# Stepwise changes to a minibinder against a CsgD family regulator

Target, a DNA-binding CsgD family transcriptional regulator from the Rhizobium/Agrobacterium group: MSVIIEVGGSAVSAPYLSPCEKTCLLMIAEGQTLAEIGLALDLRESEVESVLSAAGEKLGAHSRLHAISLAMLKGHLDYENAKPD

Starting binder: PTKREKLEALEGFFLRAAKTLERLKEEAIQSSMDRIAKAAGEGDIKKARKTLSFLEEDLETAEKALEILTRKFKENVKAVLAEPNN

Computed backbone of the complex, before any changes:
């Protein structure tokens, strides 16, 4: 069973995040730095920042805290992708 | 993976996610209070109040996110315990 954060409020459509956006948000939620995310995904830190910014805009977030919180509420964070090897 | 491995992974994810939420809350409070103090010092009380309003919303949303994270953690632990044995 994966750990999945589900969105409350079934009447509201969740924004569609790209797989890369979901992965970056999940890695941030697990405490990884932009450098660590960049190494894992073969991206520069500036690219990771751009991905996170785009995800935040889709979620309607005002801050990193708000973006992560909304992603958790809306069910965009999928523990399945965060399993240890 | 074994039940033990699944439980350890669930624990790790929950603890890391909860810790990240707490760290981001601390950073948001510190950053927002700096901006509020600066705006107030410049006499821009409207900007200070707007910044406070965003912080309030962000903190409330984070509290709800932790509730969801906690509920899913408990549900997932129960699901692992209910699986057929080893």
């Amino acid at each position: 069973m994966s750990v999945i954060i589900e969105v409350g409020g079934s009447a509201v459509s969740a924004p569609y995040l790209s797989p890369c956006e979901k992965t970056c948000l999940l890695m941030i939620a697990e405490g990884q730095t932009l450098a660590e995310i960049g190494l894992a995904l073969d991206l520069r830190e500036s690219e990771v920042e751009s991905v996170l910014s785009a995800a935040g805009e889709k979620l309607g977030a005002h801050s990193r805290l708000h973006a992560i919180s909304l992603a958790m509420l809306k069910g965009h964070l999928d523990y399945e992708n965060a399993k240890p090897d | 993976p074994t039940k033990r491995e699944k439980l350890e992974a669930l624990e790790g994810f929950f603890l890391r996610a909860a810790k990240t939420l707490e760290r981001l809350k601390e950073e948001a409070i510190q950053s927002s209070m700096d901006r509020i103090a600066k705006a107030a010092g410049e006499g821009d009380i409207k900007k200070a109040r707007k910044t406070l309003s965003f912080l309030e919303e962000d903190l409330e949303t984070a509290e709800k996110a932790l509730e969801i994270l906690t509920r899913k953690f408990k549900e997932n632990v129960k699901a692992v315990l209910a699986e057929p044995n080893n």

The largely helical site comprised target residues around Leu26–Gly31 and His62–Ala82. Binder helix 1 lay along target Ala29, Glu30, Leu65, Met72 and Tyr79, while helix 2 covered the stretch from His62 to Leu73. All structures and binding effects were computed, and none was tested experimentally. Each step changed the binder and was compared with the baseline, the best design up to that point.

## 1. Phe13Tyr/Asn76His

Phe13Tyr/Asn76His was classified as affinity-enhancing in the prediction and became the baseline. In helix 1, Tyr13 kept phenylalanine's packing against target Leu26, Glu30 and Tyr79, reached Ala82, and added a hydrogen bond to the Leu77 backbone. In helix 2, where Asn76 had lacked a stable partner, histidine hydrogen-bonded to target Asp78 and touched Glu80. Either change could have supplied the gain.

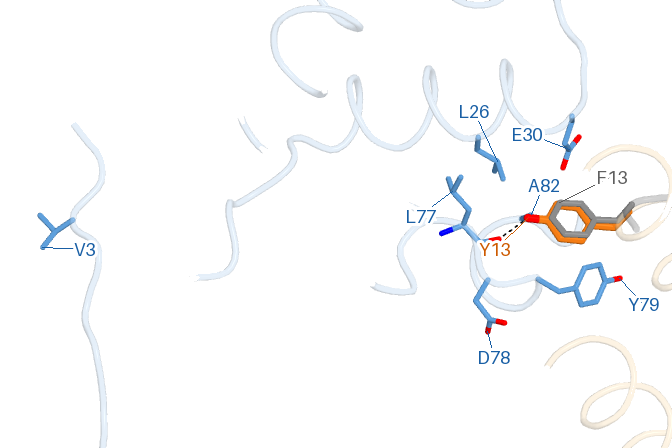
Phe13Tyr near target Leu26, Glu30, Leu77, Tyr79 and Ala82, with the old side chain gray, the new orange and target residues blue. The close-ups each come from a single predicted structure, whose polar contacts are dashed; some don't hold up in repeat predictions, and the text doesn't count them.

## 2. Leu10Tyr/Lys25Leu

Leu10Tyr/Lys25Leu was predicted to be strongly unfavorable. Tyr10 met target Tyr79 as leucine had, but Leu25 only grazed target Leu65, against which lysine's longer chain had rested. Binder Arg16 also lost its salt bridge to target Glu30, and binder His76 shifted from the target's acidic residues to Tyr79.

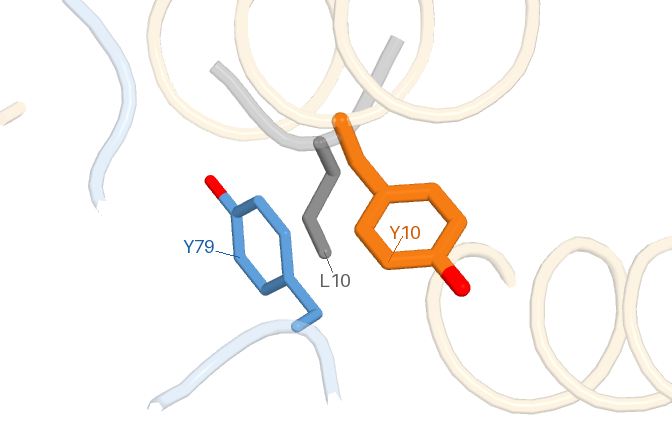
Leu10Tyr beside target Tyr79.

## 3. Arg16Tyr/His76Ser

The Arg16Tyr/His76Ser variant lost much of its predicted affinity. Tyr16 hydrogen-bonded to the backbone of target Glu30 and Gly31 but could not reproduce arginine's salt bridge with Glu30. The short Ser76 lost histidine's contacts with target Asp78 and Glu80. Both changes thus withdrew partners from acidic side chains, a plausible cause.

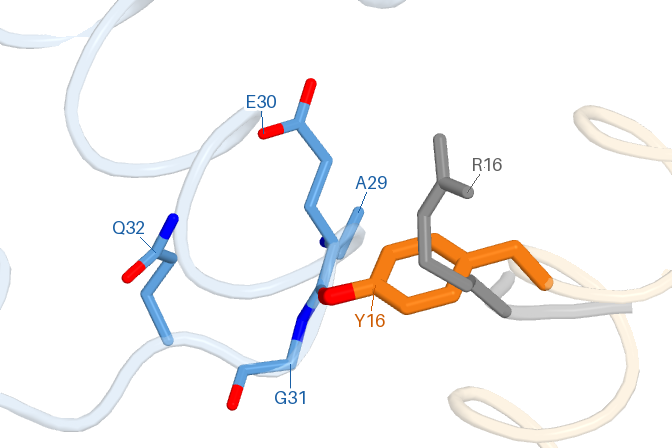
Arg16Tyr with target Ala29, Glu30, Gly31 and Gln32.

## 4. Leu21Ala/Glu57Arg

With Leu21Ala/Glu57Arg, modeled affinity fell far below the baseline. Leu21 had packed against target Met72, whereas alanine merely brushed target Leu65, probably leaving a hydrophobic gap. In helix 2, Arg57 exchanged glutamate's hydrogen bond to target His62 for contact with His66, and binder Asp58 lost its own bond to His62.

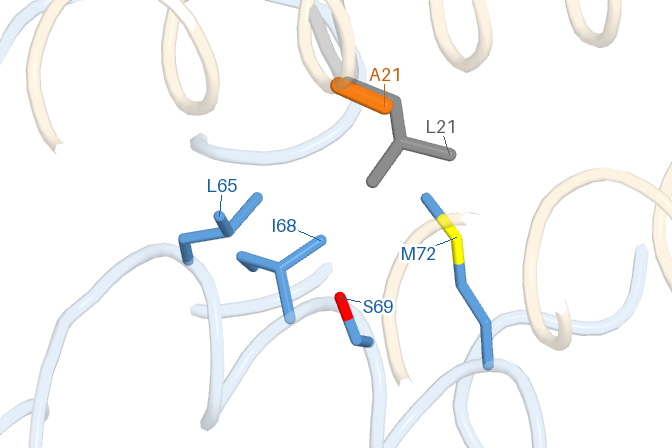
Leu21Ala facing target Leu65, Ile68, Ser69 and Met72.

## 5. Phe54Asp

For Phe54Asp, predicted affinity held roughly steady, and the baseline was kept. Aspartate touched target His62 just as phenylalanine had, suggesting that this helix 2 position did not need an aromatic ring.

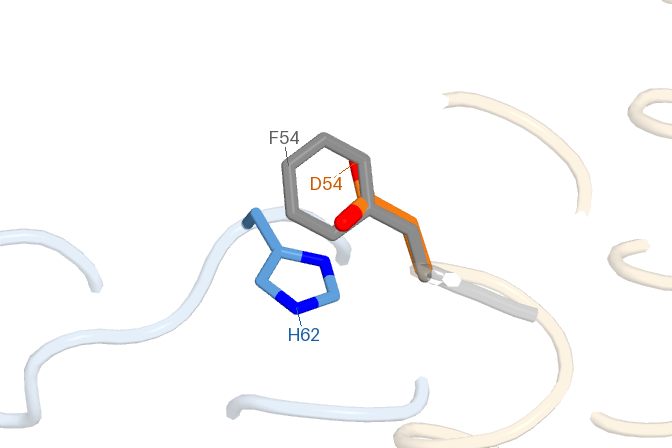
Phe54Asp beside target His62.

## 6. Phe54Asn

Phe54Asn was classified as approximately neutral for computed affinity and was not adopted. The amide also preserved the contact with target His62, so neither size nor negative charge appeared to matter much here.

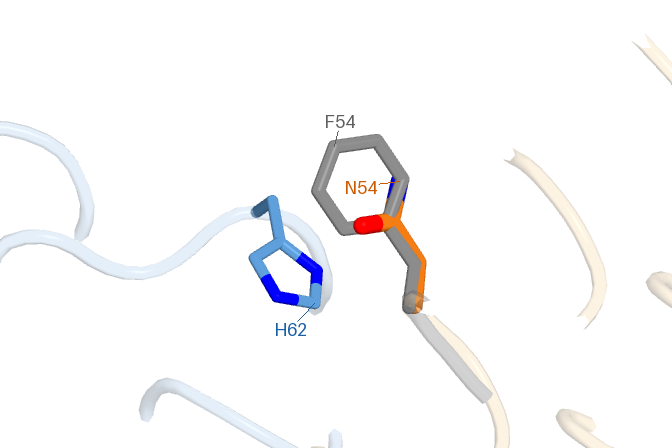
Phe54Asn beside target His62.

## 7. Thr20Tyr

Thr20Tyr had a strongly unfavorable predicted effect. Thr20, in helix 1, had packed against target Ala29 and hydrogen-bonded to the backbone of Ala29 and Gly31. Tyrosine spread over target Ile28, Ala29 and Ile68 but made neither bond, and binder Arg16 lost its salt bridge. Broader packing apparently could not replace these polar interactions.

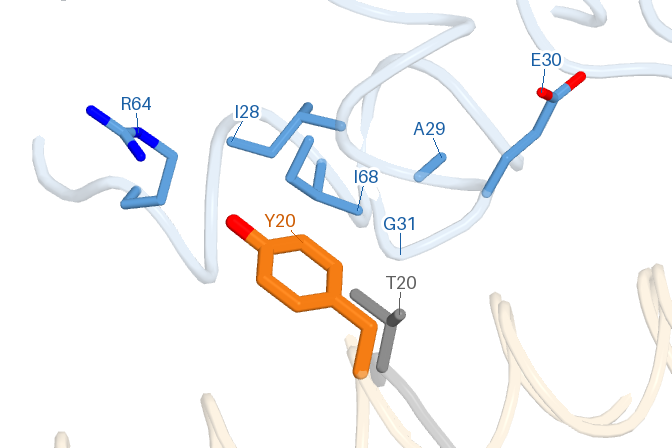
Thr20Tyr among target Ile28, Ala29, Gly31 and Ile68.

## 8. Thr20Ile

The Thr20Ile variant also lost substantial affinity in the model. Isoleucine, branched like threonine but lacking its hydroxyl, touched target Ala29 and Glu30 without the backbone hydrogen bonds. Binder His76 also parted from target Asp78 and Glu80. Because two very different replacements both lost the backbone bonds, a small, well-placed hydroxyl was probably the requirement.

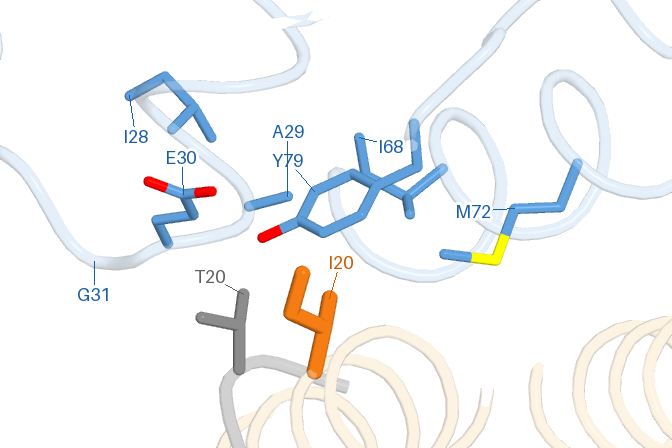
Thr20Ile near target Ala29, Glu30 and Gly31.

## 9. Ala17His

Ala17His improved predicted affinity over the baseline and was carried forward. Alanine, in helix 1, had scarcely reached target Ala29 and Met72. Histidine packed against both and against Glu30, to which it also hydrogen-bonded, apparently filling spare room while satisfying a polar neighbor. Binder Tyr13 left target Glu30, gaining contact with Asp78 and a bond to the Tyr79 backbone. Binder His76 lost its step 1 contacts, suggesting that they were dispensable.

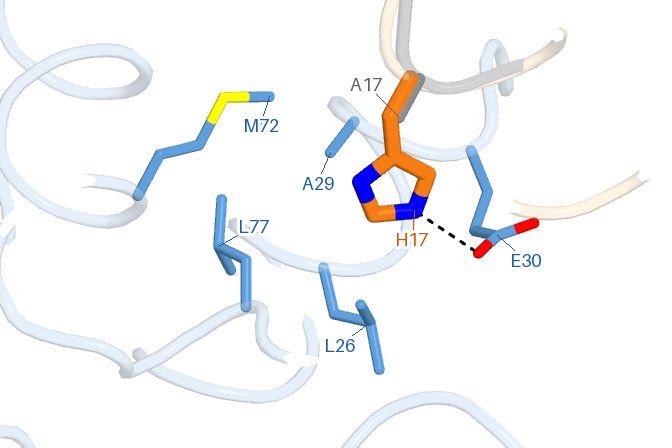
Ala17His with target Leu26, Ala29, Glu30, Met72 and Leu77.

## 10. Leu10Asn/Ala65Thr

For Leu10Asn/Ala65Thr, computed affinity declined. The polar Asn10 gave up leucine's packing against target Tyr79. In helix 2, Thr65 kept alanine's contacts with target Ser69, Met72 and Leu73 and added a bond to the Ser69 backbone. However, binder Tyr13 lost its bond to target Leu77, and binder Asp58 its bond to target His66. The cost could not be assigned to either change alone.

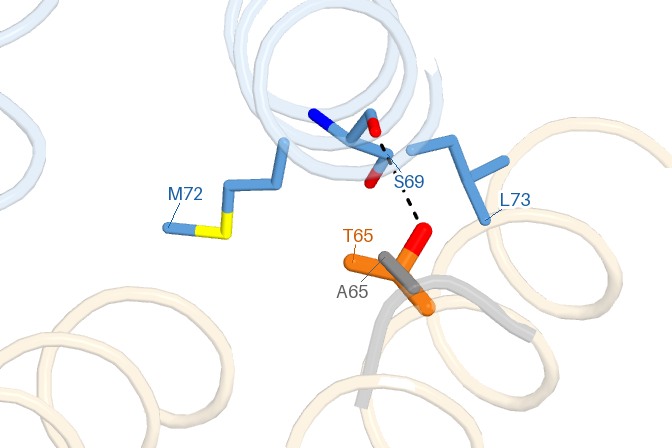
Ala65Thr against target Ser69, Met72 and Leu73.

## 11. Phe54Asp

Phe54Asp, now on the His17 baseline, was again classified as neutral in the prediction and was set aside. Aspartate maintained contact with target His62. Binder Glu57 stopped packing against that histidine and binder His76 left target Tyr79, at no evident cost.

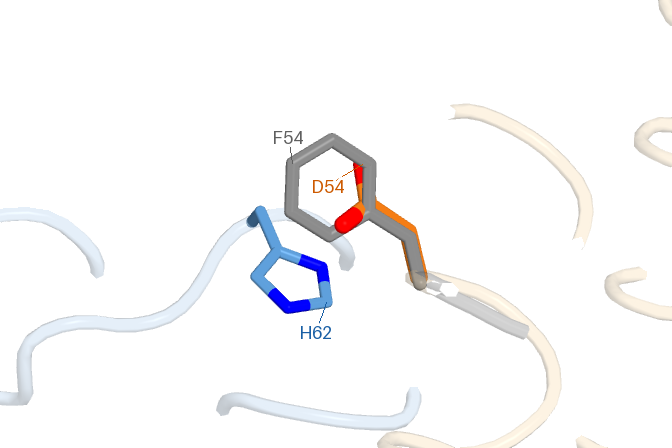
Phe54Asp next to target His62.

## 12. His17Leu/Leu21Phe

His17Leu/Leu21Phe was computed to be highly unfavorable. Leu17 still touched target Ala29 and Glu30 but lacked histidine's hydrogen bond and its contact with Met72. Phe21 kept leucine's contact with target Met72 and extended to Ile68 and Ser69. Binder Tyr13 lost the interactions gained in step 9. Removing histidine plausibly undid that gain, although the bulkier Phe21 may have contributed.

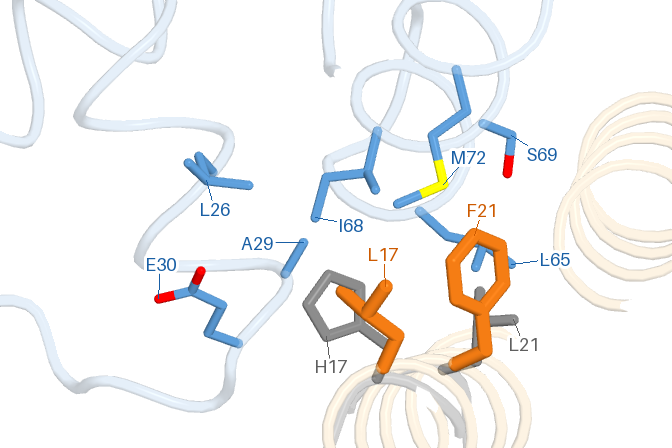
His17Leu and Leu21Phe with target Ala29, Glu30, Ile68, Ser69 and Met72.

## 13. Leu10Tyr/Leu21Val

The Leu10Tyr/Leu21Val variant roughly kept its predicted affinity and did not replace the baseline. Tyr10 preserved packing against target Tyr79, and valine, unlike alanine in step 4, still reached target Met72. The tolerance of Tyr10 here pointed to Lys25Leu as the likelier liability in step 2, although the backgrounds differed.

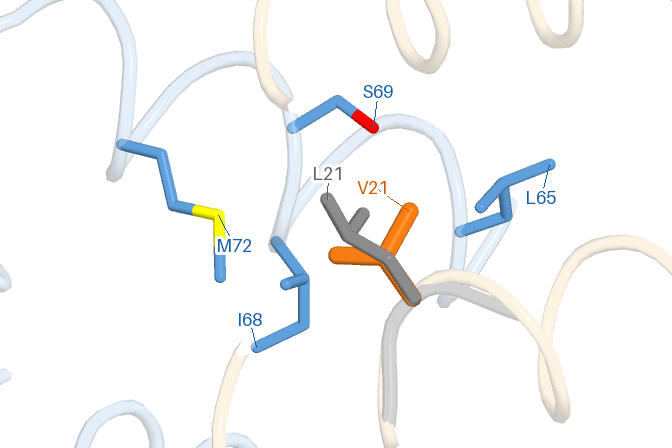
Leu21Val facing target Leu65, Ile68, Ser69 and Met72.

## 14. His17Arg/Glu57Ala

With His17Arg/Glu57Ala, expected affinity was diminished relative to the baseline. Arg17 retained histidine's packing against target Ala29 and Met72, formed a salt bridge with Glu30 and bonded to the Leu77 backbone. Ala57 lost glutamate's hydrogen bond and packing with target His62, while binder Asp58 and Thr61 lost links to target His66 and Leu70, respectively. The weakened helix 2 contacts may have outweighed arginine's new interactions, but neither change was tried alone.

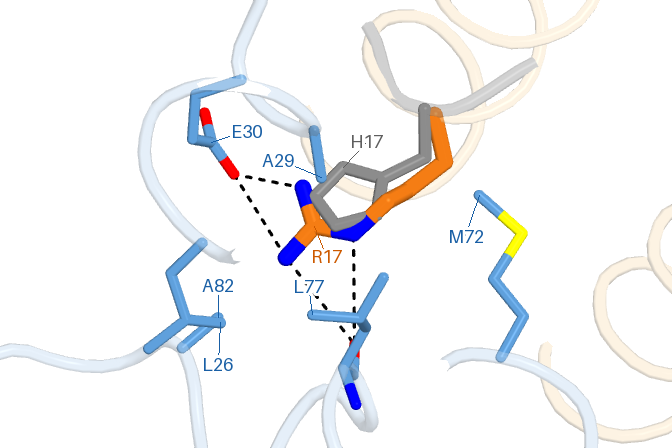
His17Arg near target Ala29, Glu30, Met72 and Leu77.

## 15. Arg23Met/Ala28Phe

For Arg23Met/Ala28Phe, modeled affinity stayed about level, and the baseline stood. Arg23 had only skimmed target Ile28, and methionine found no lasting partner. Phe28 kept alanine's contact with target Leu65 and added Ser63. This part of helix 1 seemed to accept bulk without rewarding it.

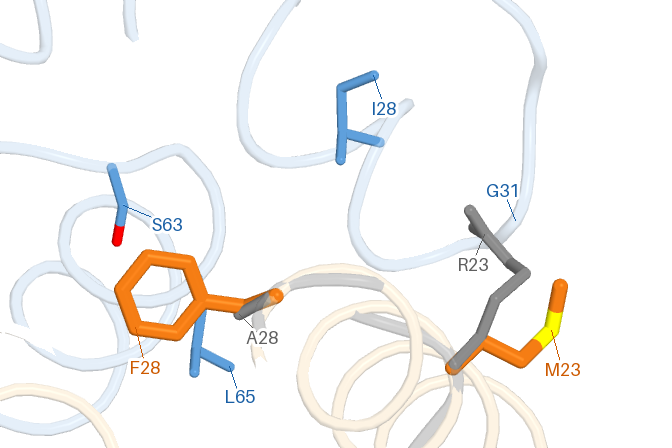
Ala28Phe and Arg23Met with target Ile28, Gly31, Ser63 and Leu65.

## 16. Ala9Ile/Asp58Arg

Ala9Ile/Asp58Arg was classified as strongly affinity-reducing in the prediction. Ile9 packed against target Tyr79, which alanine had only grazed. Asp58 had hydrogen-bonded to target His62, Ser63 and His66; arginine kept the Ser63 bond and packing against His66 but bonded to neither histidine. Binder Phe54 and Glu57 also stopped packing against His62. Replacing a compact acid with a long cation was the likelier cause, though it was not isolated.

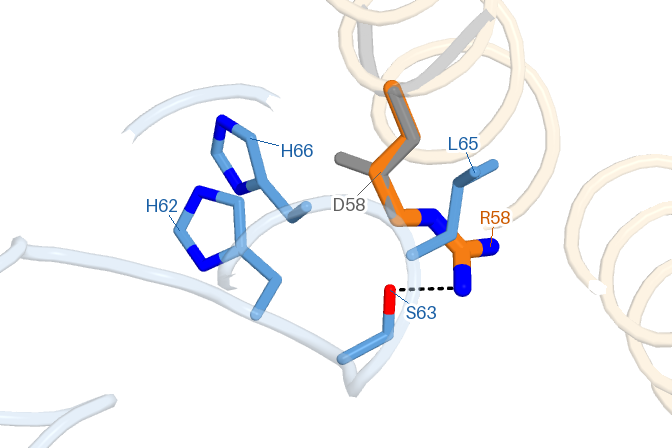
Asp58Arg among target His62, Ser63, Leu65 and His66.

## 17. Lys6Tyr

Lys6Tyr had no appreciable predicted effect and was not retained. Near the start of helix 1, tyrosine packed against target Tyr79, which lysine had hardly reached. Further packing at this edge apparently added little.

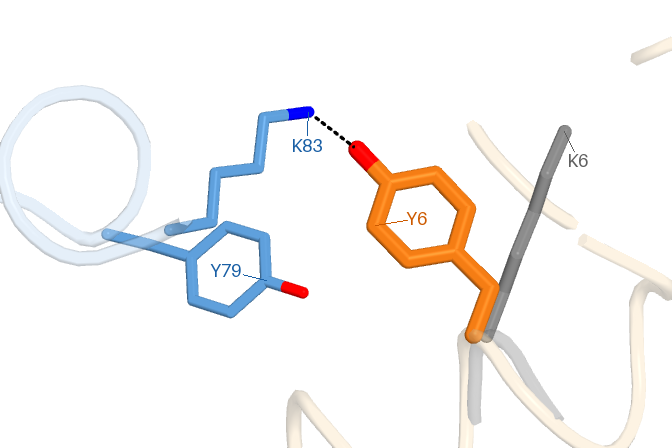
Lys6Tyr near target Tyr79 and Lys83.

## The resulting design and the target's preferences

The best design overall, from step 9, carried Phe13Tyr/Ala17His/Asn76His: PTKREKLEALEGYFLRHAKTLERLKEEAIQSSMDRIAKAAGEGDIKKARKTLSFLEEDLETAEKALEILTRKFKEHVKAVLAEPNN

Its interface was modeled with confidence, and it was predicted to bind far better than the starting binder.

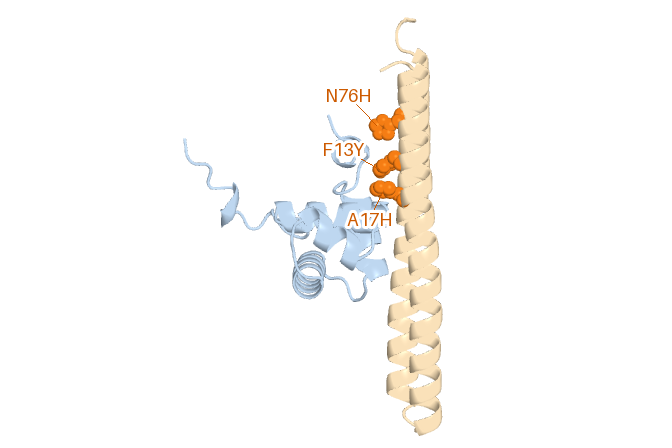
The final complex, with the target pale blue, the binder pale orange and side chains differing from the start as orange spheres.

On helix 1, the predictions favored polar groups set within close packing. The clearest evidence, from single changes, supported binder Thr20 bonding to the backbone of target Ala29 and Gly31, and binder His17 covering target Met72 while bonding to Glu30. Paired changes suggested keeping binder Arg16 opposite target Glu30, binder Tyr13 against the target's Leu77–Tyr79 backbone, and binder Lys25 along target Leu65. Leucine or valine suited position 21, and leucine or tyrosine position 10.

On helix 2, the predictions favored the acidic Glu57 and Asp58 facing the target's His62, Ser63 and His66, again on evidence from paired changes. Binder His76 was retained, but its partners varied and its own contribution remained uncertain.

Binder positions 6, 23, 28 and 54 tolerated the changes tried without predicted benefit. The models argued against trading hydrogen bonds for hydrophobic bulk at positions 17 and 20, shrinking position 21 to alanine, or placing arginine at 57 or 58, opposite the target's histidines.